Designing a nanobody against an immunity 53 family protein

The surface covered by the nanobody was a stretch of strands and neighbouring loops on an immunity 53 family protein from Alteromonadales, with aromatic, aliphatic and charged side chains lying close together. All structures and binding changes described here came from computer prediction, with no laboratory measurement.

The target sequence, possibly a single domain, was: MSNIVEIQEWFLSQCDEDWEHSYGIKIETLDNPGWRIEIDLSETLLENAVFEPVQLDYESDNNWLTCFVEDNKFKCACGPTMLDKGFELFLKWSKGI

The starting nanobody was: EVQLQASGGGLVQPGGSLRLSCAASGITLYTYAMSWYRQAPGKQREVVATIYLGGRTNYQDSVEGRFTISRDMAKNTVYLQMNSLKPEDTAVYFCNAEDAVNPDREYWGQGTQVTVSS

Computed backbone of the complex, before any changes:
């Protein structure tokens, strides 16, 4: 199953006619270039879970990534080719709790 | 508390070199685009060079080939190597940190004076 399909399923599992009106997932391009992912964790099973921050390949123009949890959000910034890796890291974490 | 401490300015003759340093505390550079700006008396502040999160750089046309922005993640410090300096490079130089993940977070250092005079 692709990470996009699993992200869609995770998002749907949070939707209870309340959560999705206050929270959600944001995916945007960065001027770097790259991608930004922001996933709200408030009132989800992940709210109090611990995520070890990840930094990868910071001497690569395209293959860099940083992920961490801050302010009840999963946050990722990454190079143009790393969006799927950002999703993979979130999904692996969400499944291991 | 976030602080950006710029240093390394001074008086230099045309054709000379200087290296500016911007030491950051209270943040790590992993999520910040780092820039050097300069402001000459009576002029608006302008961007000189930027180093983005993955290490890509961008330069103002007037300094490209003469200036080099770099960073040391272990020292949490950004540098501007300025070679072949000209009188028109005279300005106060400021470092700037802009959070790529949290766009509300931008920080400025105090300036360091660069004067190029014969």
């Amino acid at each position: 199953m692709s990470n996009i399909v699993e992200i869609q399923e995770w998002f749907l599992s949070q939707c209870d006619e309340d959560w999705e009106h206050s929270y959600g997932i944001k995916i945007e391009t960065l001027d770097n270039p790259g991608w930004r992912i922001e996933i709200d964790l408030s009132e989800t099973l992940l709210e109090n879970a611990v995520f070890e921050p990840v930094q990868l390949d910071y001497e690569s123009d395209n293959n860099w990534l940083t992920c961490f949890v801050e302010d009840n959000k999963f946050k990722c910034a990454c190079g143009p080719t790393m969006l799927d890796k950002g999703f993979e890291l979130f999904l692996k974490w969400s499944k291991g709790i | 508390e976030v602080q950006l401490q710029a240093s390394g300015g001074g008086l230099v003759q045309p054709g000379g070199s200087l290296r500016l340093s911007c030491a950051a505390s209270g943040i790590t550079l992993y999520t910040y685009a780092m820039s050097w700006y300069r402001q000459a008396p009576g002029k608006q502040r302008e961007v000189v060079a930027t180093i983005y999160l993955g290490g890509r750089t961008n330069y103002q046309d007037s300094v490209e080939g003469r200036f080099t922005i770099s960073r040391d993640m272990a020292k949490n410090t950004v540098y501007l190597q300025m070679n072949s300096l000209k009188p028109e490079d005279t300005a106060v130089y400021f470092c700037n940190a802009e959070d790529a993940v949290n766009p509300d977070r931008e920080y400025w250092g105090q300036g360091t004076q660069v004067t190029v005079s014969s």

Numbering runs sequentially along each chain, not by an antibody scheme. Initially, the binder's CDR1 lay against target Q55, Y58 and F68, its CDR2 against N32, P33, D61 and W64, and its CDR3 against R36, F68, E70 and K75. Each round changed the parent sequence, meaning the best design so far.

In round 1, the predicted interaction of L53Q + G55K + V101T lost strength against the parent sequence. The variant could not be placed reliably, so its contacts were unknown. Binder L53 had rested on target W64, and V101 on target F68 and K75; polar replacements may have suited these surfaces less well.

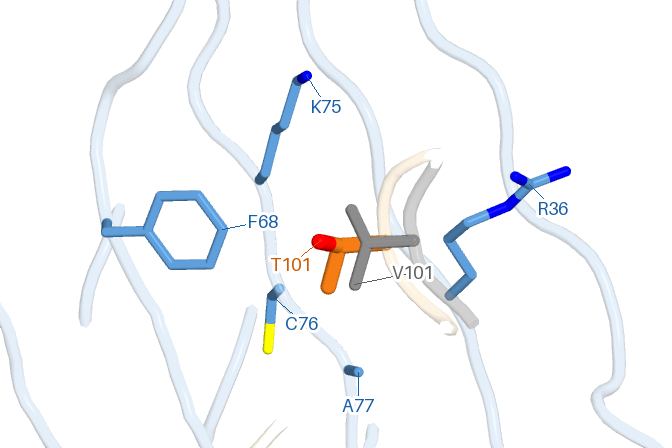
V101T is shown with the old side chain in gray, the new in orange, and target R36, F68, K75, C76 and A77 in blue. Each close-up shows one of several predicted models, with close polar atoms joined by dashes; the text counts only contacts that most of the models share.

In round 2, by the model's reckoning, L29F + Y30F + V101F bound more strongly and became the parent sequence. In CDR3, F101 kept valine's contacts and also reached target R36, E38, C76 and A77, suggesting that a broad ring fitted between these strand side chains. In CDR1, F30 added target T66, while F29 only grazed target Y58. Binder N102 lost its hydrogen bonds to target E70 and K75.

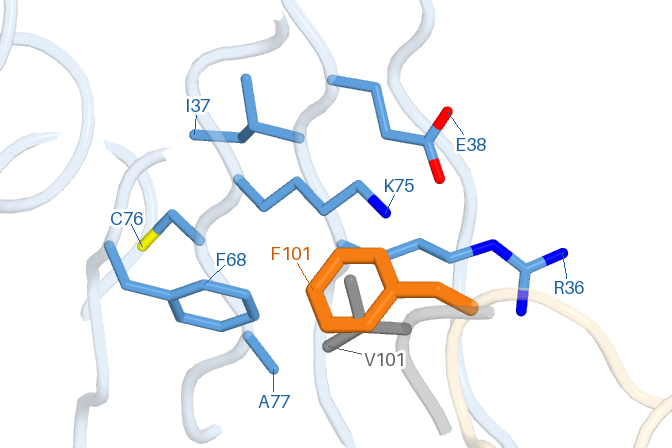
V101F is shown with target R36, E38, F68, K75, C76 and A77.

In round 3, T28N + A33T + A100V, set against the parent sequence, was predicted to be a stronger binder and was carried forward. The contacts did not explain why. Binder positions 28 and 33 made no lasting contact before or after, and V100 kept alanine's backbone hydrogen bond to target R36.

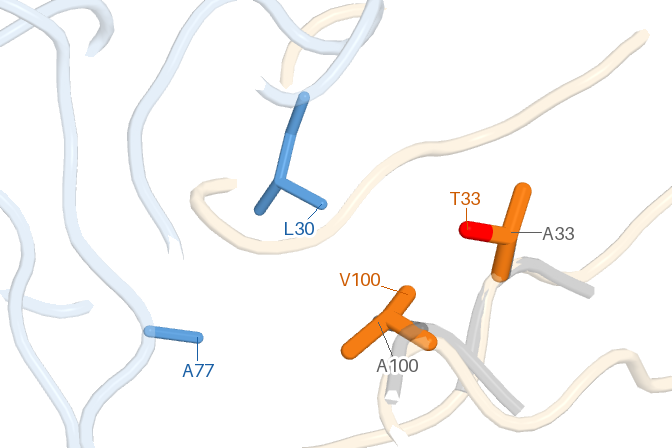
A100V and A33T are shown with target L30 and A77.

In round 4, the modelled interaction of F30Y + L53P + F101V lost a great deal of strength. Binder V101 no longer reached target E38, C76 or A77. Proline, which lacks a backbone NH, still touched target W64 but lost leucine's hydrogen bond to target N32. Binder Y30 exchanged target Y58 for D57. Any of these could have contributed.

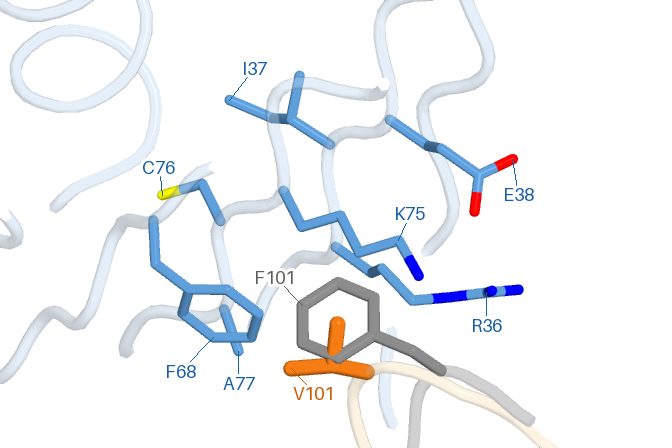
F101V is shown with target R36, E38, F68, K75, C76 and A77.

In round 5, the model rated E98K + N102D + P103D about as good a binder as the parent sequence, which was retained. These CDR3 positions had no persistent target contact before or after, which probably explained their tolerance of new charges.

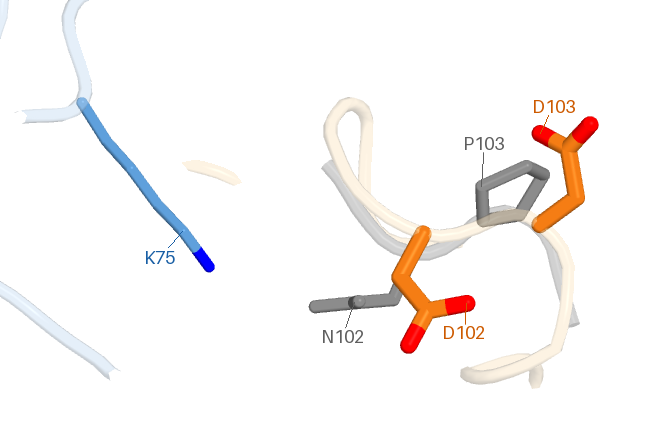
P103D and N102D are shown with target K75.

In round 6, T31I + G55R + F101H was predicted to bind much more weakly than the parent sequence. Binder I31 added target T66, and R55 formed a salt bridge with target D61. H101 kept much of phenylalanine's footprint but lost target R36 and E38, and binder R71 lost its salt bridge to target E59. The smaller, more polar ring may have been a poorer fit.

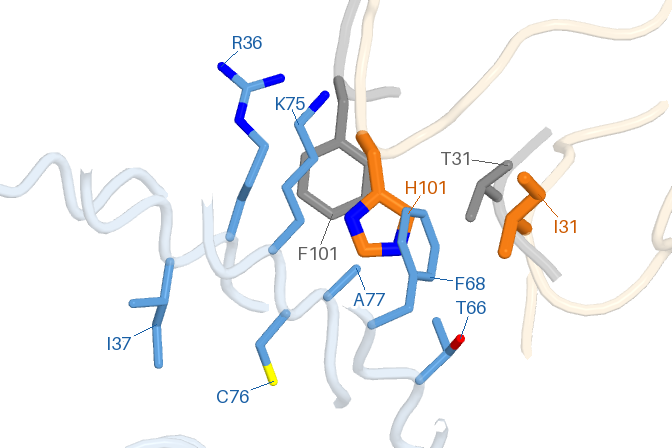
F101H and T31I are shown with target R36, T66, F68, K75, C76 and A77.

In round 7, the computed interaction of V100E + F101L + P103D weakened sharply. Binder E100 hydrogen-bonded to target N32 and D103 paired with target R36, but L101 lost target E38, K75 and C76. The new polar bonds, which must compete with water, apparently could not make up for the lost packing.

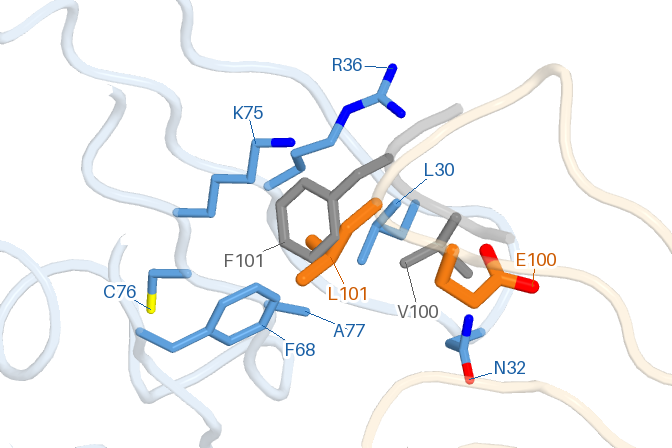
F101L and V100E are shown with target L30, N32, R36, F68, K75, C76 and A77.

In round 8, by the model's estimate, L53E + G54R + R56N bound far more weakly. In CDR2, E53 lost the backbone bond to target N32, R54 traded glycine's backbone bond to target S60 for a salt bridge with D61, and N56 left target P33 to bond with N32. Placing charges against the largely nonpolar ring of target W64 may have been costly.

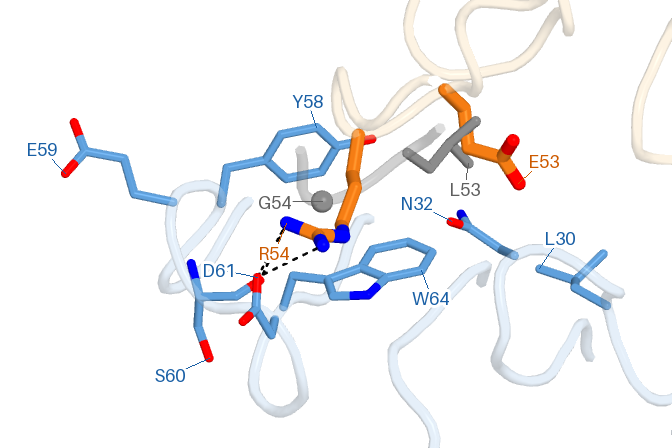
G54R and L53E are shown with target N32, S60, D61 and W64.

In round 9, L53G + G55A + R56K, compared with the parent sequence, was a weaker predicted binder. Binder G53 only brushed target N32 and W64, A55 skimmed target D61, and K56 lost arginine's close contact with target P33. The smaller side chains at 53 and 56 seemed to loosen CDR2's hold.

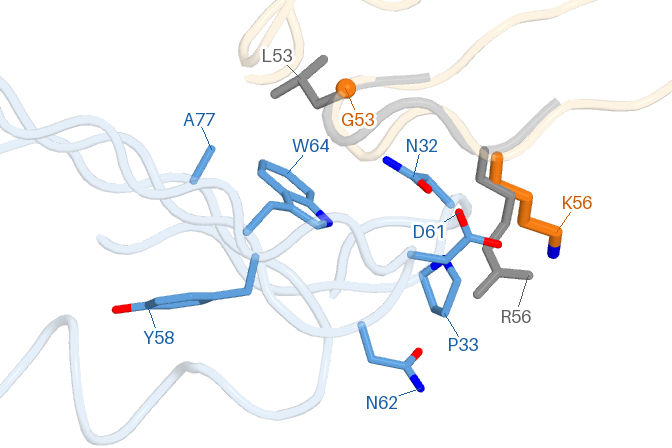
R56K and L53G are shown with target N32, P33, D61 and W64.

In round 10, the predicted interaction of Y52F + L53S + F101S lost much of its strength, and no trustworthy arrangement of the complex emerged. The changes removed a hydroxyl from binder Y52, which had lain against target N32, and shrank two hydrophobic side chains that had covered target W64 and F68.

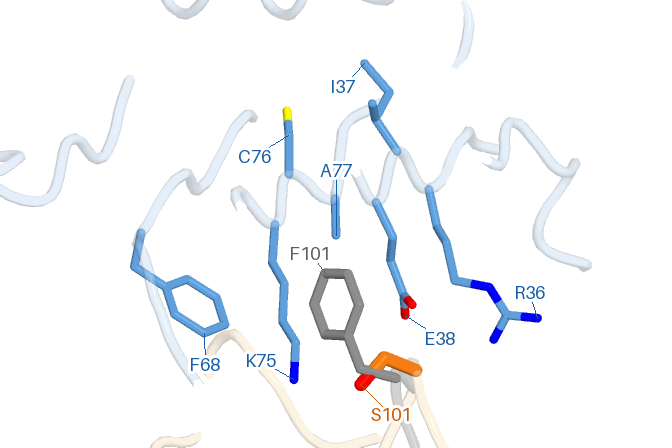
F101S, with the variant laid onto the earlier design's pose, is shown with target R36, E38, F68, K75, C76 and A77.

In round 11, the model judged F29Y + E98K + N102D a stronger binder, and it became the parent sequence. Binder Y29 settled against target P53 and F68, good partners for an aromatic ring, while F30 left target Q55 and Y58. Binder R56 gained a salt bridge to target D61. K98 made no contact and D102 only grazed target R36. Both had appeared in the neutral round 5, which pointed to Y29 without isolating it.

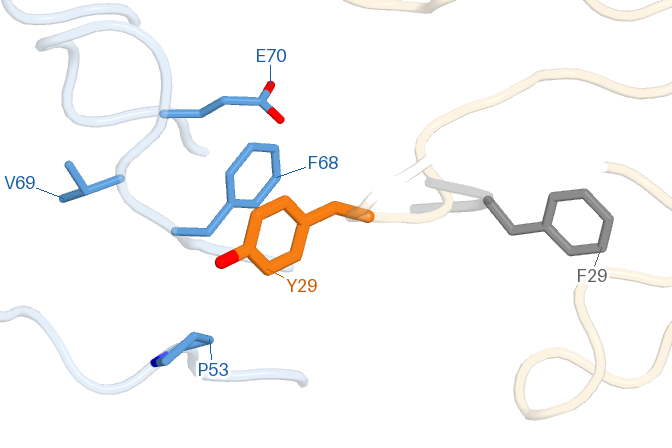
F29Y, with the old binder laid onto the new pose, is shown with target P53, F68, V69 and E70.

In round 12, L53E + G54R + D102E, set against the new parent sequence, was predicted to bind far more weakly. Binder E53 still touched target N32 and W64, R54 paired with target D57, and E102 made no lasting contact. Binder R56, however, lost its salt bridge to target D61. As in round 8, the two new charges lay against target W64.

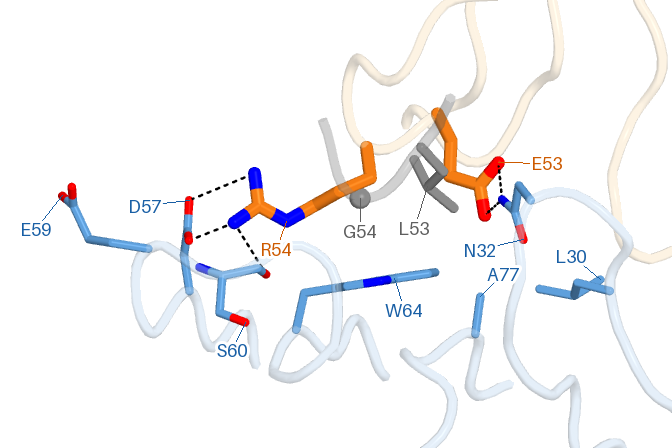
L53E and G54R are shown with target N32, D57, S60 and W64.

In round 13, the modelled interaction of Y29F + T33A + F101L lost strength, and the binder shifted on the target. F29 lost target P53 and F68, A33 lost a faint contact with target N32, and L101 gave up target E38, K75 and C76. Two packing sites had suffered together, so neither could be blamed alone.

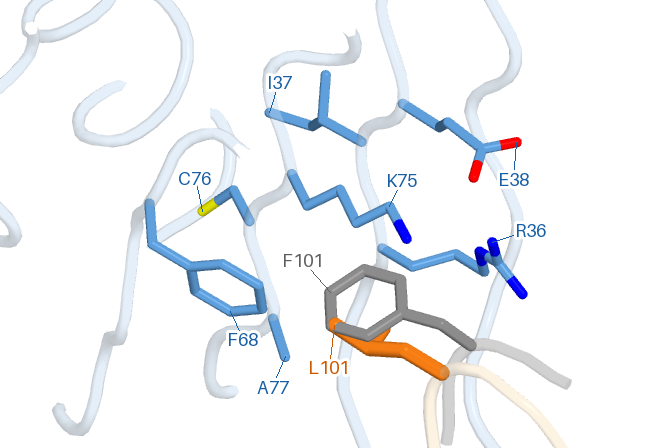
F101L is shown with target R36, E38, F68, K75, C76 and A77.

In round 14, by the model's reckoning, T33L + F101Q + P103Y was a much weaker binder. Q101 formed a backbone bond to target R36 but lay closely against only A77, probably being too polar and flexible to replace the ring. Binder Y103 lost proline's contact with target R36, and L33 found no partner.

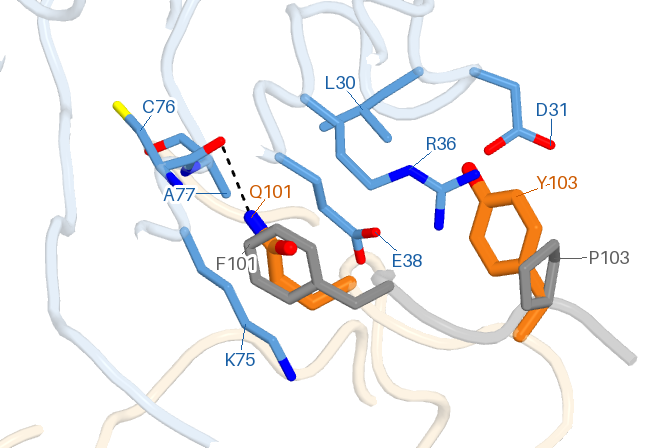
F101Q and P103Y are shown with target L30, D31, R36, E38, K75, C76 and A77.

In round 15, Y52R + G54N + F101L was expected to bind much more weakly than the parent sequence. Binder R52 stayed against target N32, and N54 gained contacts with target D61 and W64, while L101 again missed target E38 and C76. The contacts did not fully account for so large a drop.

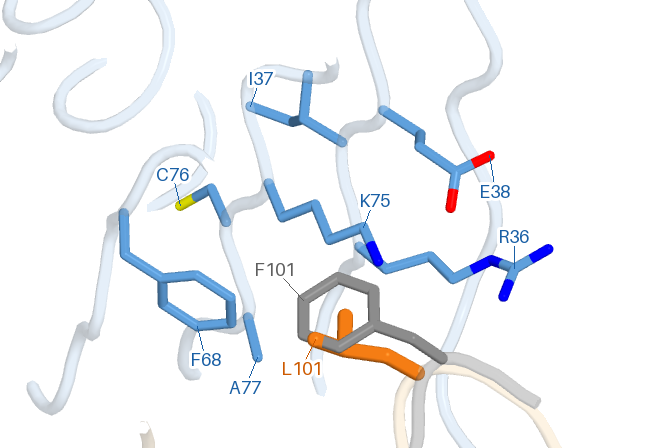
F101L is shown with target R36, E38, F68, K75, C76 and A77.

In round 16, the computed interaction of T33L + Y52F + G54L weakened greatly, with no dependable placement of the binder. All three binder positions had been near target N32, and G54 near W64 too. The leucines may have crowded this region, though the lost hydroxyl could also have mattered.

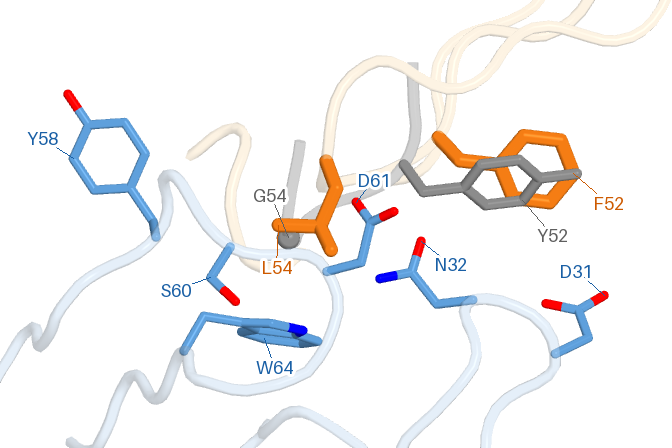
G54L and Y52F are shown with target D31, N32, D61 and W64.

In round 17, the model rated N28T + T31I + V100A a weaker binder than the parent sequence. Binder T28 lost a faint contact with target E70, and I31 touched target F68 as threonine had. A100 kept the backbone bond to target R36 but no longer reached target L30, suggesting that valine's extra bulk had been useful.

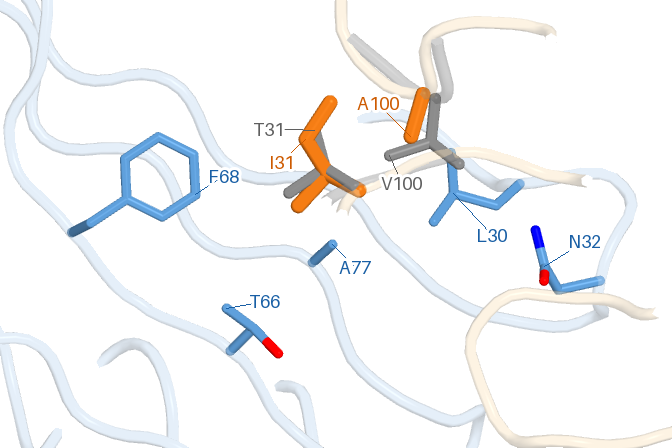
V100A and T31I are shown with target L30, N32, T66, F68 and A77.

The best design was therefore the one from round 11, carrying T28N + L29Y + Y30F + A33T + E98K + A100V + V101F + N102D. It was predicted to bind far better than the start, with moderate confidence in the modelled interface.

Its sequence was: EVQLQASGGGLVQPGGSLRLSCAASGINYFTYTMSWYRQAPGKQREVVATIYLGGRTNYQDSVEGRFTISRDMAKNTVYLQMNSLKPEDTAVYFCNAKDVFDPDREYWGQGTQVTVSS

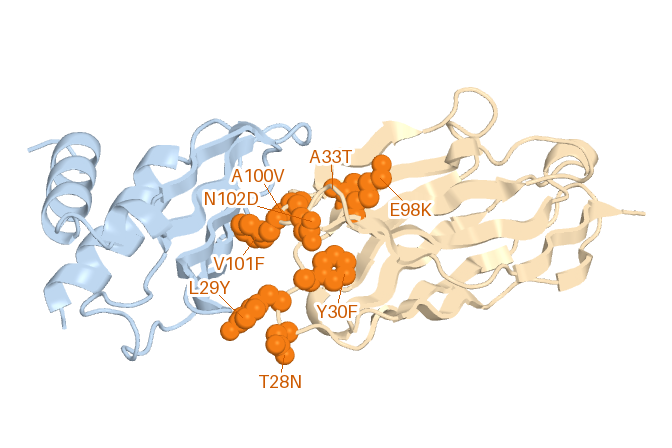
The final complex is shown with the target in pale blue, the binder in pale orange, and side chains that differ from the start as orange spheres.

Although no change was tested alone, the predictions favored a consistent picture. In CDR3, they favored phenylalanine at 101, spanning target R36, E38, F68 and K75 to A77, with V100 against target L30 and its backbone bonded to target R36. In CDR1, they favored tyrosine at 29 against target P53 and F68, with threonine retained at 31. In CDR2, they favored Y52 beside target N32, hydrophobic L53 on target W64, glycines at 54 and 55, and R56 paired with target D61. Binder positions 98 and 102 tolerated charge. The predictions argued against smaller or more polar side chains at 53 and 101, against bulk or charge at 54, and against giving up close packing for new salt bridges.